# Fitting a minibinder to a globin, one side chain at a time

A protein surface that mixes oily and charged groups asks two things of a binder: cover the hydrophobic parts, and leave the polar ones with either water or a new partner. The target here, a globin from Gammaproteobacteria, poses that problem, with aromatic and aliphatic side chains lying beside lysine, arginine and exposed backbone.

Target sequence: MQSKNGEYGVGENSYQMAGGLAGITRLVDEFYQNMDQFSSSKKIRDMHPSDLTDPRQKLAYFLSGWLGGPKLYSEHYGTINIPAAHKHLSVGHRESEAWLYCMQQAIENQPYQADFKVYLMQQLRVPAERIRQISGS

Starting design, an 85-residue minibinder: HRLSPPVLAAARELVSLFHQTLRTLRMMDEYGVDPGSSGEEVEPNRRFRRAFAERQLAIMAAIARAYGLEPLYRALRRAIEAELQ

Modelled complex:
């Protein structure tokens, strides 16, 4: 049996291990529930509109493509540009770690294999770090 | 003449890190800059991609040194450097 860790970055394997769009949607829903609940994420939450419907869909569609699935963000919203979408925010180290903590807790509650949970966190640190650098902190 | 189990596992880890690195670089290229963007947006993304790749290569180099896999590492490094161009 092939090692799953060696295949996560190949094709659609990561997308499928995340449970496809349905699984990604469950992950994103819990992520935003965490953001509403945790005091450490208050500043990040305040950067979002009160209605999270659009943020939820945008993040789920972004993650679909990021993990090797369908490019749903581009199909529905047009070209993704992480720098342009985030350069006006004040995301420092505390805000970036709060974001990642909300995601880490959401990932821990999913029916994912342990090595995939580690891989997924590693993958999500990349765009989070890019946003932190873009935001000037 | 077969690789020992620890060396074989290390070689598999190098190849895994290589694929993960290439995929991430391609995603950053795709998602970090609009097609046709000016140098203002392109250069910061190129620097970020290179910094990420250099971190990954340092991890791979350490594994390669520990297990005598430098020729494999050098081949993988060349491919990563080509992706950065």
């Amino acid at each position: 049996m092939q090692s799953k860790n060696g295949e996560y970055g190949v094709g659609e394997n990561s997308y499928q291990m995340a449970g496809g769009l349905a699984g990604i949607t469950r992950l994103v829903d819990e992520f935003y529930q965490n953001m509403d609940q945790f005091s450490s994420s208050k500043k990040i939450r305040d950067m979002h509109p009160s209605d999270l419907t659009d943020p939820r869909q945008k993040l789920a569609y972004f993650l679909s493509g990021w993990l090797g699935g369908p490019k749903l963000y581009s199909e529905h919203y047009g070209t993704i540009n992480i720098p342009a979408a985030h350069k006006h925010l004040s995301v420092g180290h505390r805000e970036s770690e709060a974001w990642l903590y909300c995601m880490q807790q959401a990932i821990e509650n999913q029916p994912y294999q342990a090595d995939f949970k580690v891989y997924l966190m590693q993958q999500l640190r990349v765009p989070a770090e890019r946003i932190r650098q873009i935001s000037g902190s | 003449h077969r690789l020992s189990p620890p060396v074989l596992a290390a070689a598999r880890e190098l190849v895994s890190l290589f694929h993960q690195t290439l995929r991430t670089l391609r995603m950053m290229d795709e998602y970090g800059v609009d097609p046709g963007s000016s140098g203002e947006e392109v250069e910061p993304n190129r620097r970020f991609r290179r910094a990420f790749a250099e971190r990954q290569l340092a991890i791979m180099a350490a594994i390669a040194r520990a297990y005598g896999l430098e020729p494999l590492y050098r081949a993988l490094r060349r491919a990563i450097e080509a992706e950065l161009q």

All structures and outcomes here are computed rather than measured, with each mutation's effect inferred from how a model rates the predicted interface. Each variant is made from, and compared with, the best design so far, called the working design.

## Y31F

The Y31F mutation is predicted to impair binding. In the binder's first helix, Tyr31 rests against the target's Phe62, Trp66 and Ile80, and its backbone hydrogen-bonds to that of Ile82. Phenylalanine lacks only the hydroxyl, yet the model can no longer place the binder reliably. The contacts don't explain why, and tyrosine stays.

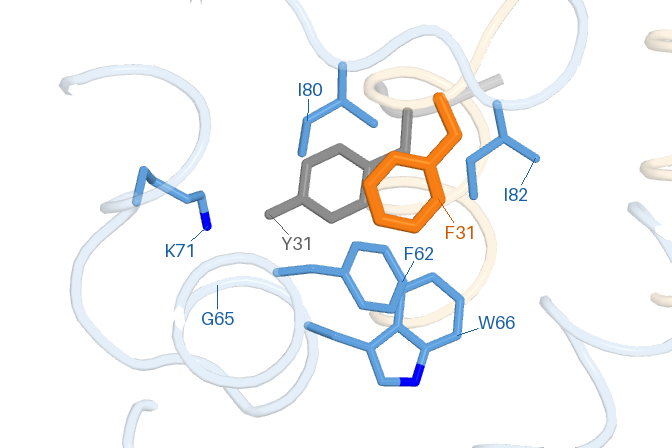
Y31F near Phe62, Trp66 and Ile80, with the old side chain in gray, the new one in orange and target residues in blue. Only one of the repeated predictions is pictured each time, with dashes for its possible hydrogen bonds; the text follows the consensus of the predictions, so the two can differ.

## Y31V

Valine at the same position also gives a predicted loss, and the binder's placement is again uncertain. A short, branched side chain probably cannot span the target's Phe62, Trp66 and Ile80 as a ring does, and valine is less comfortable in a helix.

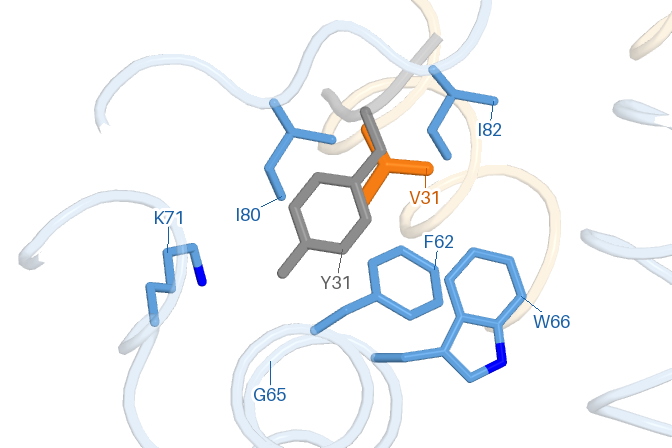
Y31V beside the target's Phe62, Trp66, Ile80 and Ile82.

## M28Q

With M28Q, the design is much less likely to bind, by the model. Met28, in the first helix, lies against the target's Val126 and Arg130, while the variant yields no dependable complex. Glutamine has a similar length, which suggests that the trouble is a polar amide where a greasy side chain used to sit.

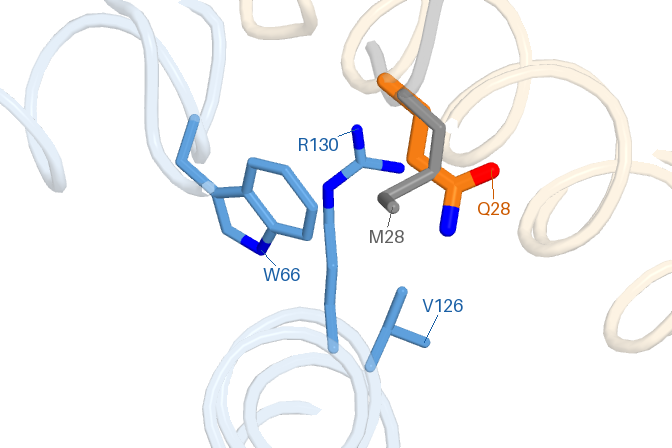
M28Q with the target's Trp66, Val126 and Arg130.

## F52W

F52W leaves predicted binding about where it was. Either ring reaches from the binder's second helix to the target's Val126, so the larger one finds no new partner. Elsewhere, binder Asp34 loses its hydrogen bond to target Asn81. The mutation is not kept.

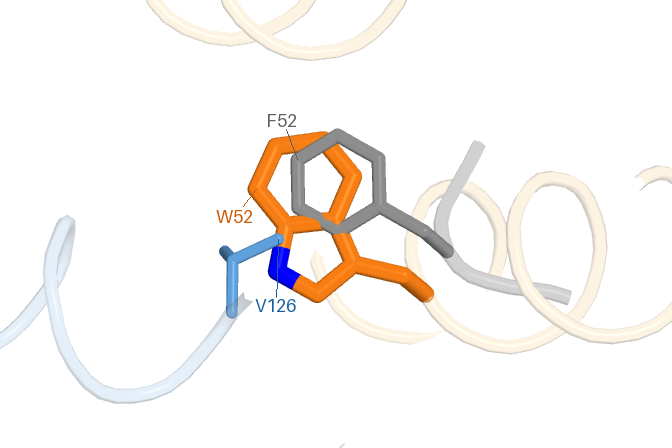
F52W next to the target's Val126.

## M27E

M27E brings a predicted loss. Met27, in the first helix, leans on the target's Trp66, and with glutamate the model settles on no clear arrangement. A plausible reason is that a carboxylate is costly to strip of water and makes a poor cover for an aromatic ring.

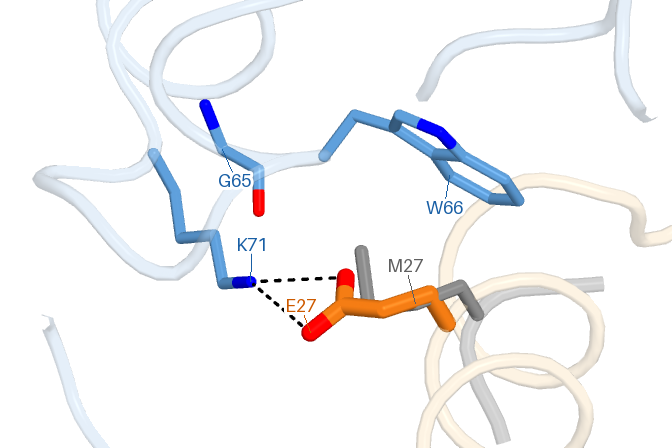
M27E with the target's Gly65, Trp66 and Lys71.

## M28R

M28R is predicted to impair binding severely. There is no trustworthy structure to inspect, but arginine would bring a positive charge to where methionine meets the target's Val126 and positively charged Arg130. Together with M28Q, this points to a need for a nonpolar side chain. The starting sequence remains the working design.

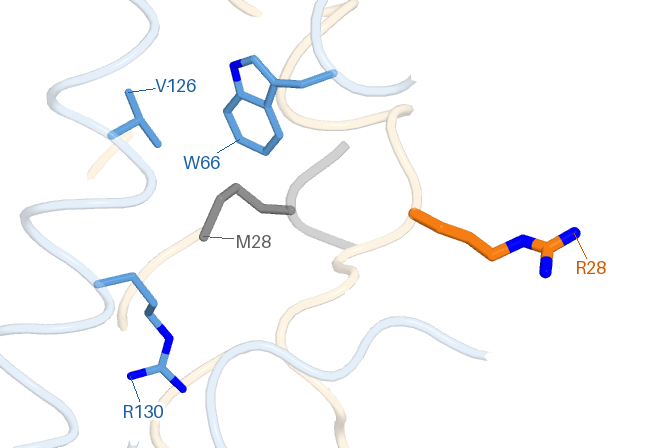
M28R laid onto the earlier design's pose, with the target's Trp66, Val126 and Arg130.

## D34S

The model is largely indifferent to D34S. Asp34, in the loop after the first helix, touches and hydrogen-bonds to the target's Asn81, whereas serine makes no lasting contact. Meanwhile, binder Glu30 settles against target Lys71 and binder Asn45 hydrogen-bonds to target Arg130, which may compensate. Aspartate stays.

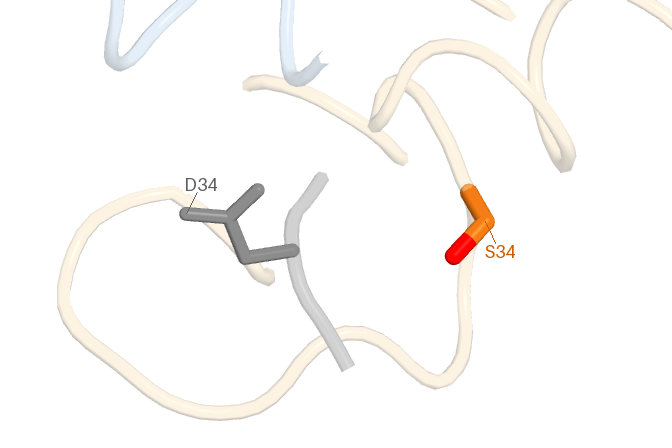
D34S with the old binder laid onto the new pose and no target residue close enough to draw.

## P44S

P44S produces a large predicted gain. Pro44, in the second helix, only grazes the target's Arg130, but serine forms a hydrogen bond with it. Contacts also appear along the first helix: binder Ser16 and Arg23 hydrogen-bond to the backbone of target Gly6 and Gly11, respectively, and binder His19 meets target Val10.

The new bond to Arg130 may be only part of the reason. Proline constrains the backbone and lacks the amide hydrogen that helices use, so replacing it may help the whole binder seat itself. This variant becomes the working design.

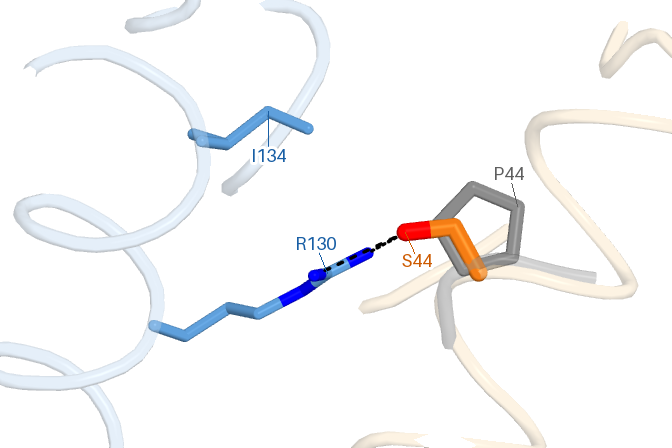
P44S with the target's Arg130 and Ile134.

## T24D

Adding T24D makes the design less likely to bind, by the model. Thr24, in the first helix, both hydrogen-bonds to the target's Gln123 and touches Val126. Aspartate keeps the hydrogen bond but gives up the packing, and the contacts just gained by binder Ser16, His19 and Arg23 disappear. Threonine's mix of hydroxyl and methyl seems to suit this half-polar spot better than a charge does, so it stays.

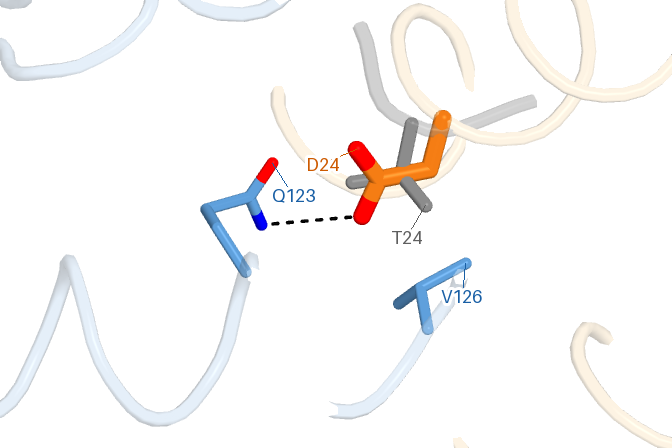
T24D beside the target's Gln123 and Val126.

## R23H

R23H is predicted to improve binding. In the working design, Arg23 extends from the first helix to hydrogen-bond with the backbone of the target's Gly9 and Gly11. Histidine lies against Gly9, as arginine does, but bonds to the backbone of Trp66 instead, and binder Tyr31 gains contact with target Gly65. The compact ring may let the helix sit more snugly around Trp66. R23H joins P44S in the working design.

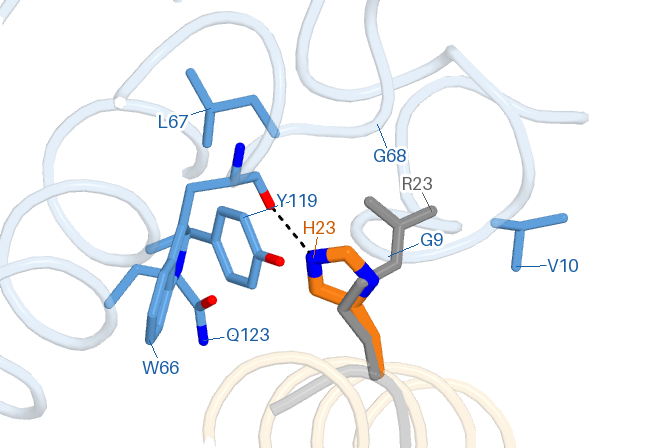
R23H among target residues including Gly9, Val10, Trp66 and Leu67.

## M27R

M27R makes no appreciable difference to predicted binding. Arginine preserves methionine's contact with the target's Trp66, although its charge ends up near the like-charged Lys71. Its long hydrocarbon stem and flat tip can lie along a ring, which may be why it is tolerated where glutamate, in the starting design, is not. Methionine is retained.

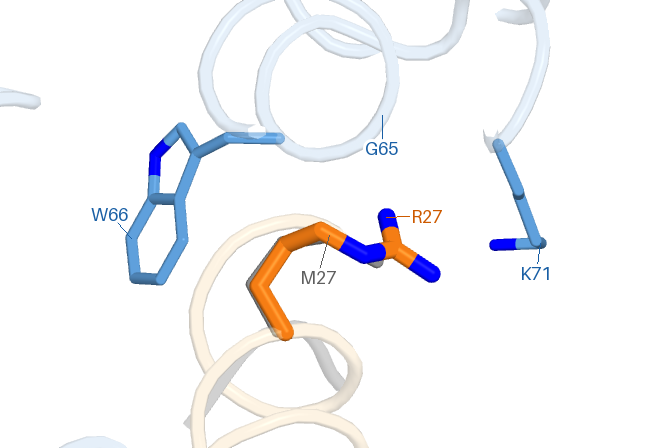
M27R with the target's Gly65, Trp66 and Lys71.

## E41I

The prediction for E41I is roughly a tie. Glu41, in the second helix, forms a salt bridge with the target's Lys87. Isoleucine trades this for contact with target Pro83 and a hydrogen bond from its own backbone to Arg130. The exchange appears to be even, and it is not carried forward.

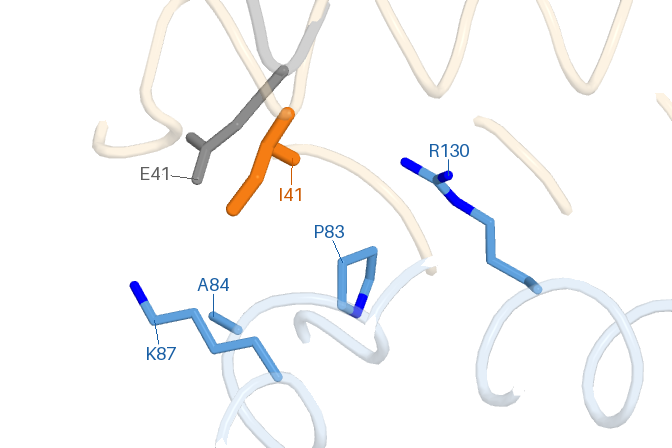
E41I near the target's Pro83, Lys87 and Arg130.

## Y31F alongside P44S and R23H

In the current working design, Y31F leaves predicted binding essentially unchanged. Both rings contact the target's Phe62, Gly65, Trp66, Ile80 and Ile82, and the backbone bond to Ile82 survives. The hydroxyl therefore looks dispensable here. The same mutation gives a predicted loss in the starting design, perhaps because that interface has less support elsewhere to absorb a small change. The working design keeps Tyr31.

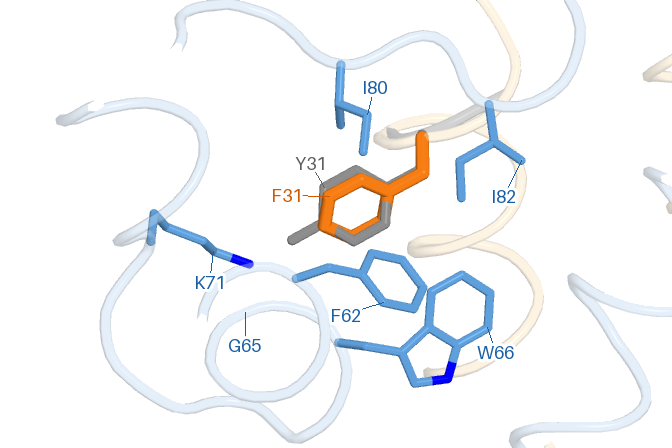
Y31F with the target's Phe62, Gly65, Trp66, Ile80 and Ile82.

## Q56N

Q56N is neutral, by the model. Neither glutamine nor the shorter asparagine holds a contact with the target from this second-helix position. Binder His19 picks up a contact with target Glu7, to no evident benefit, and the mutation is set aside.

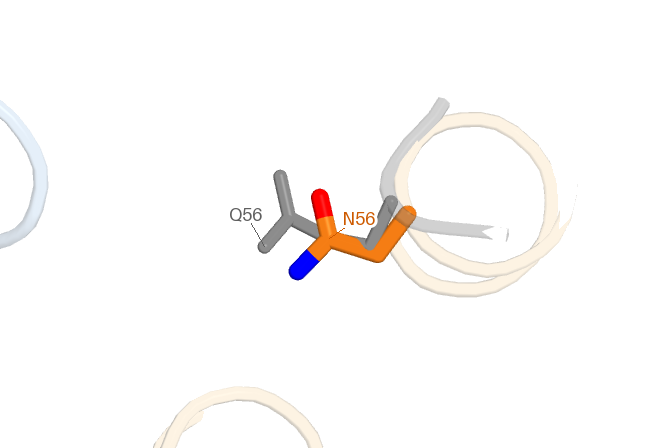
Q56N, with no target residue near enough to be shown.

## F52Y

F52Y yields neither a predicted gain nor a loss. Tyrosine touches the target's Val126 just as phenylalanine does. As with tryptophan earlier, a different aromatic ring seems to serve about equally well, and Phe52 remains.

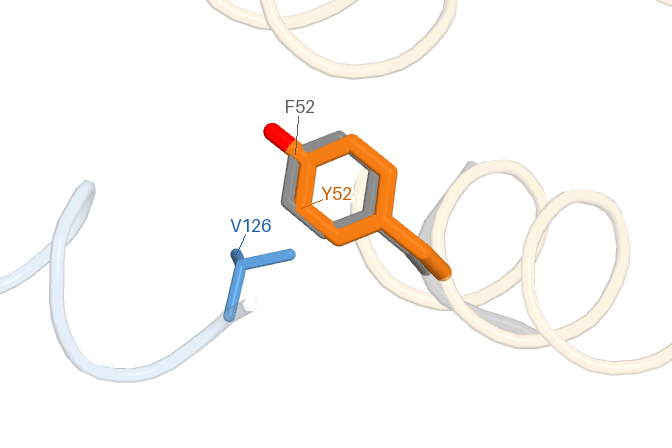
F52Y next to the target's Val126.

## G32F

With G32F, the design is more likely to bind, by the model. Gly32, in the loop just past the first helix, has no side chain and only brushes the target's Asn81 and Pro83. Phenylalanine nestles among target Trp66, Ile82, Pro83, Val126, Pro127 and Arg130, apparently filling a mostly hydrophobic hollow.

In return, binder Tyr31 stops packing against Ile82, though their backbone bond holds, and binder Phe48 loses touch with Val126. The new ring seems to more than cover for both, and G32F is kept.

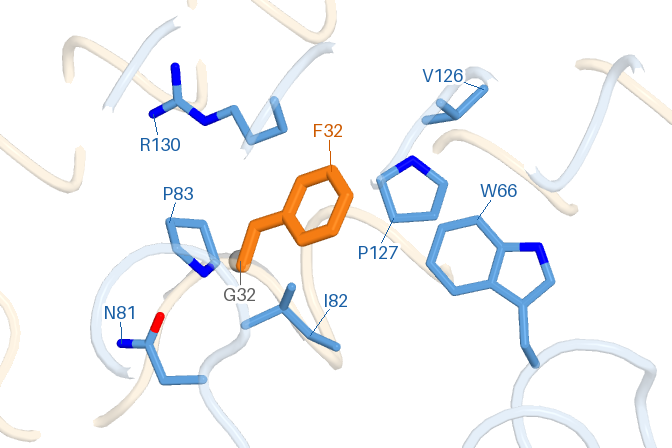
G32F with the target's Trp66, Ile82, Pro83, Val126, Pro127 and Arg130.

## The resulting design

The best design overall combines R23H, G32F and P44S. It shows a large predicted gain over the start, and its interface is modelled with confidence.

Final sequence: HRLSPPVLAAARELVSLFHQTLHTLRMMDEYFVDPGSSGEEVESNRRFRRAFAERQLAIMAAIARAYGLEPLYRALRRAIEAELQ

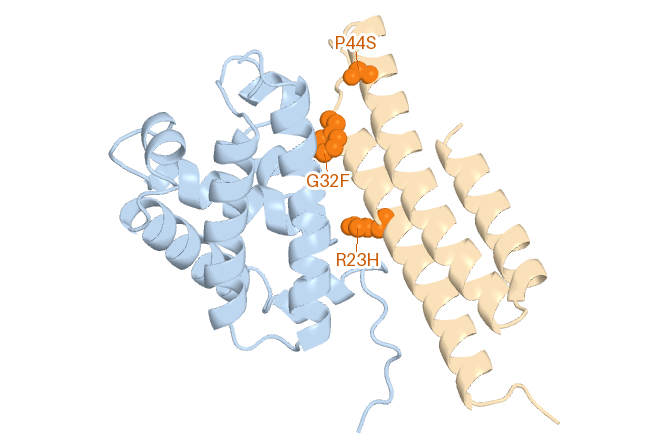
The whole final complex, with the target in pale blue, the binder in pale orange and the side chains from R23H, G32F and P44S as orange spheres.

## What this globin wants from a binder

The predictions favor a hydrophobic center built around the target's Trp66 and Val126. On the binder, that means aromatic rings at positions 31 and 32, nonpolar methionine at 28, and a long side chain at 27 that can lie against Trp66. Tyrosine is the safer choice at 31, since phenylalanine matches it only in the design carrying P44S and R23H.

Around that center, the model prefers compact hydrogen-bonding side chains: Ser44 for the target's Arg130, His23 for the backbone of Trp66, and Thr24 for Gln123 and neighboring Val126. Binder positions 34, 41, 52 and 56 tolerate the replacements tried, without predicted benefit.

The predictions argue most strongly against glutamine or arginine at 28 and proline at 44. They also disfavor aspartate at 24, glutamate at 27 and valine at 31, and they prefer a ring in the hollow beside position 32 to a glycine that leaves it empty.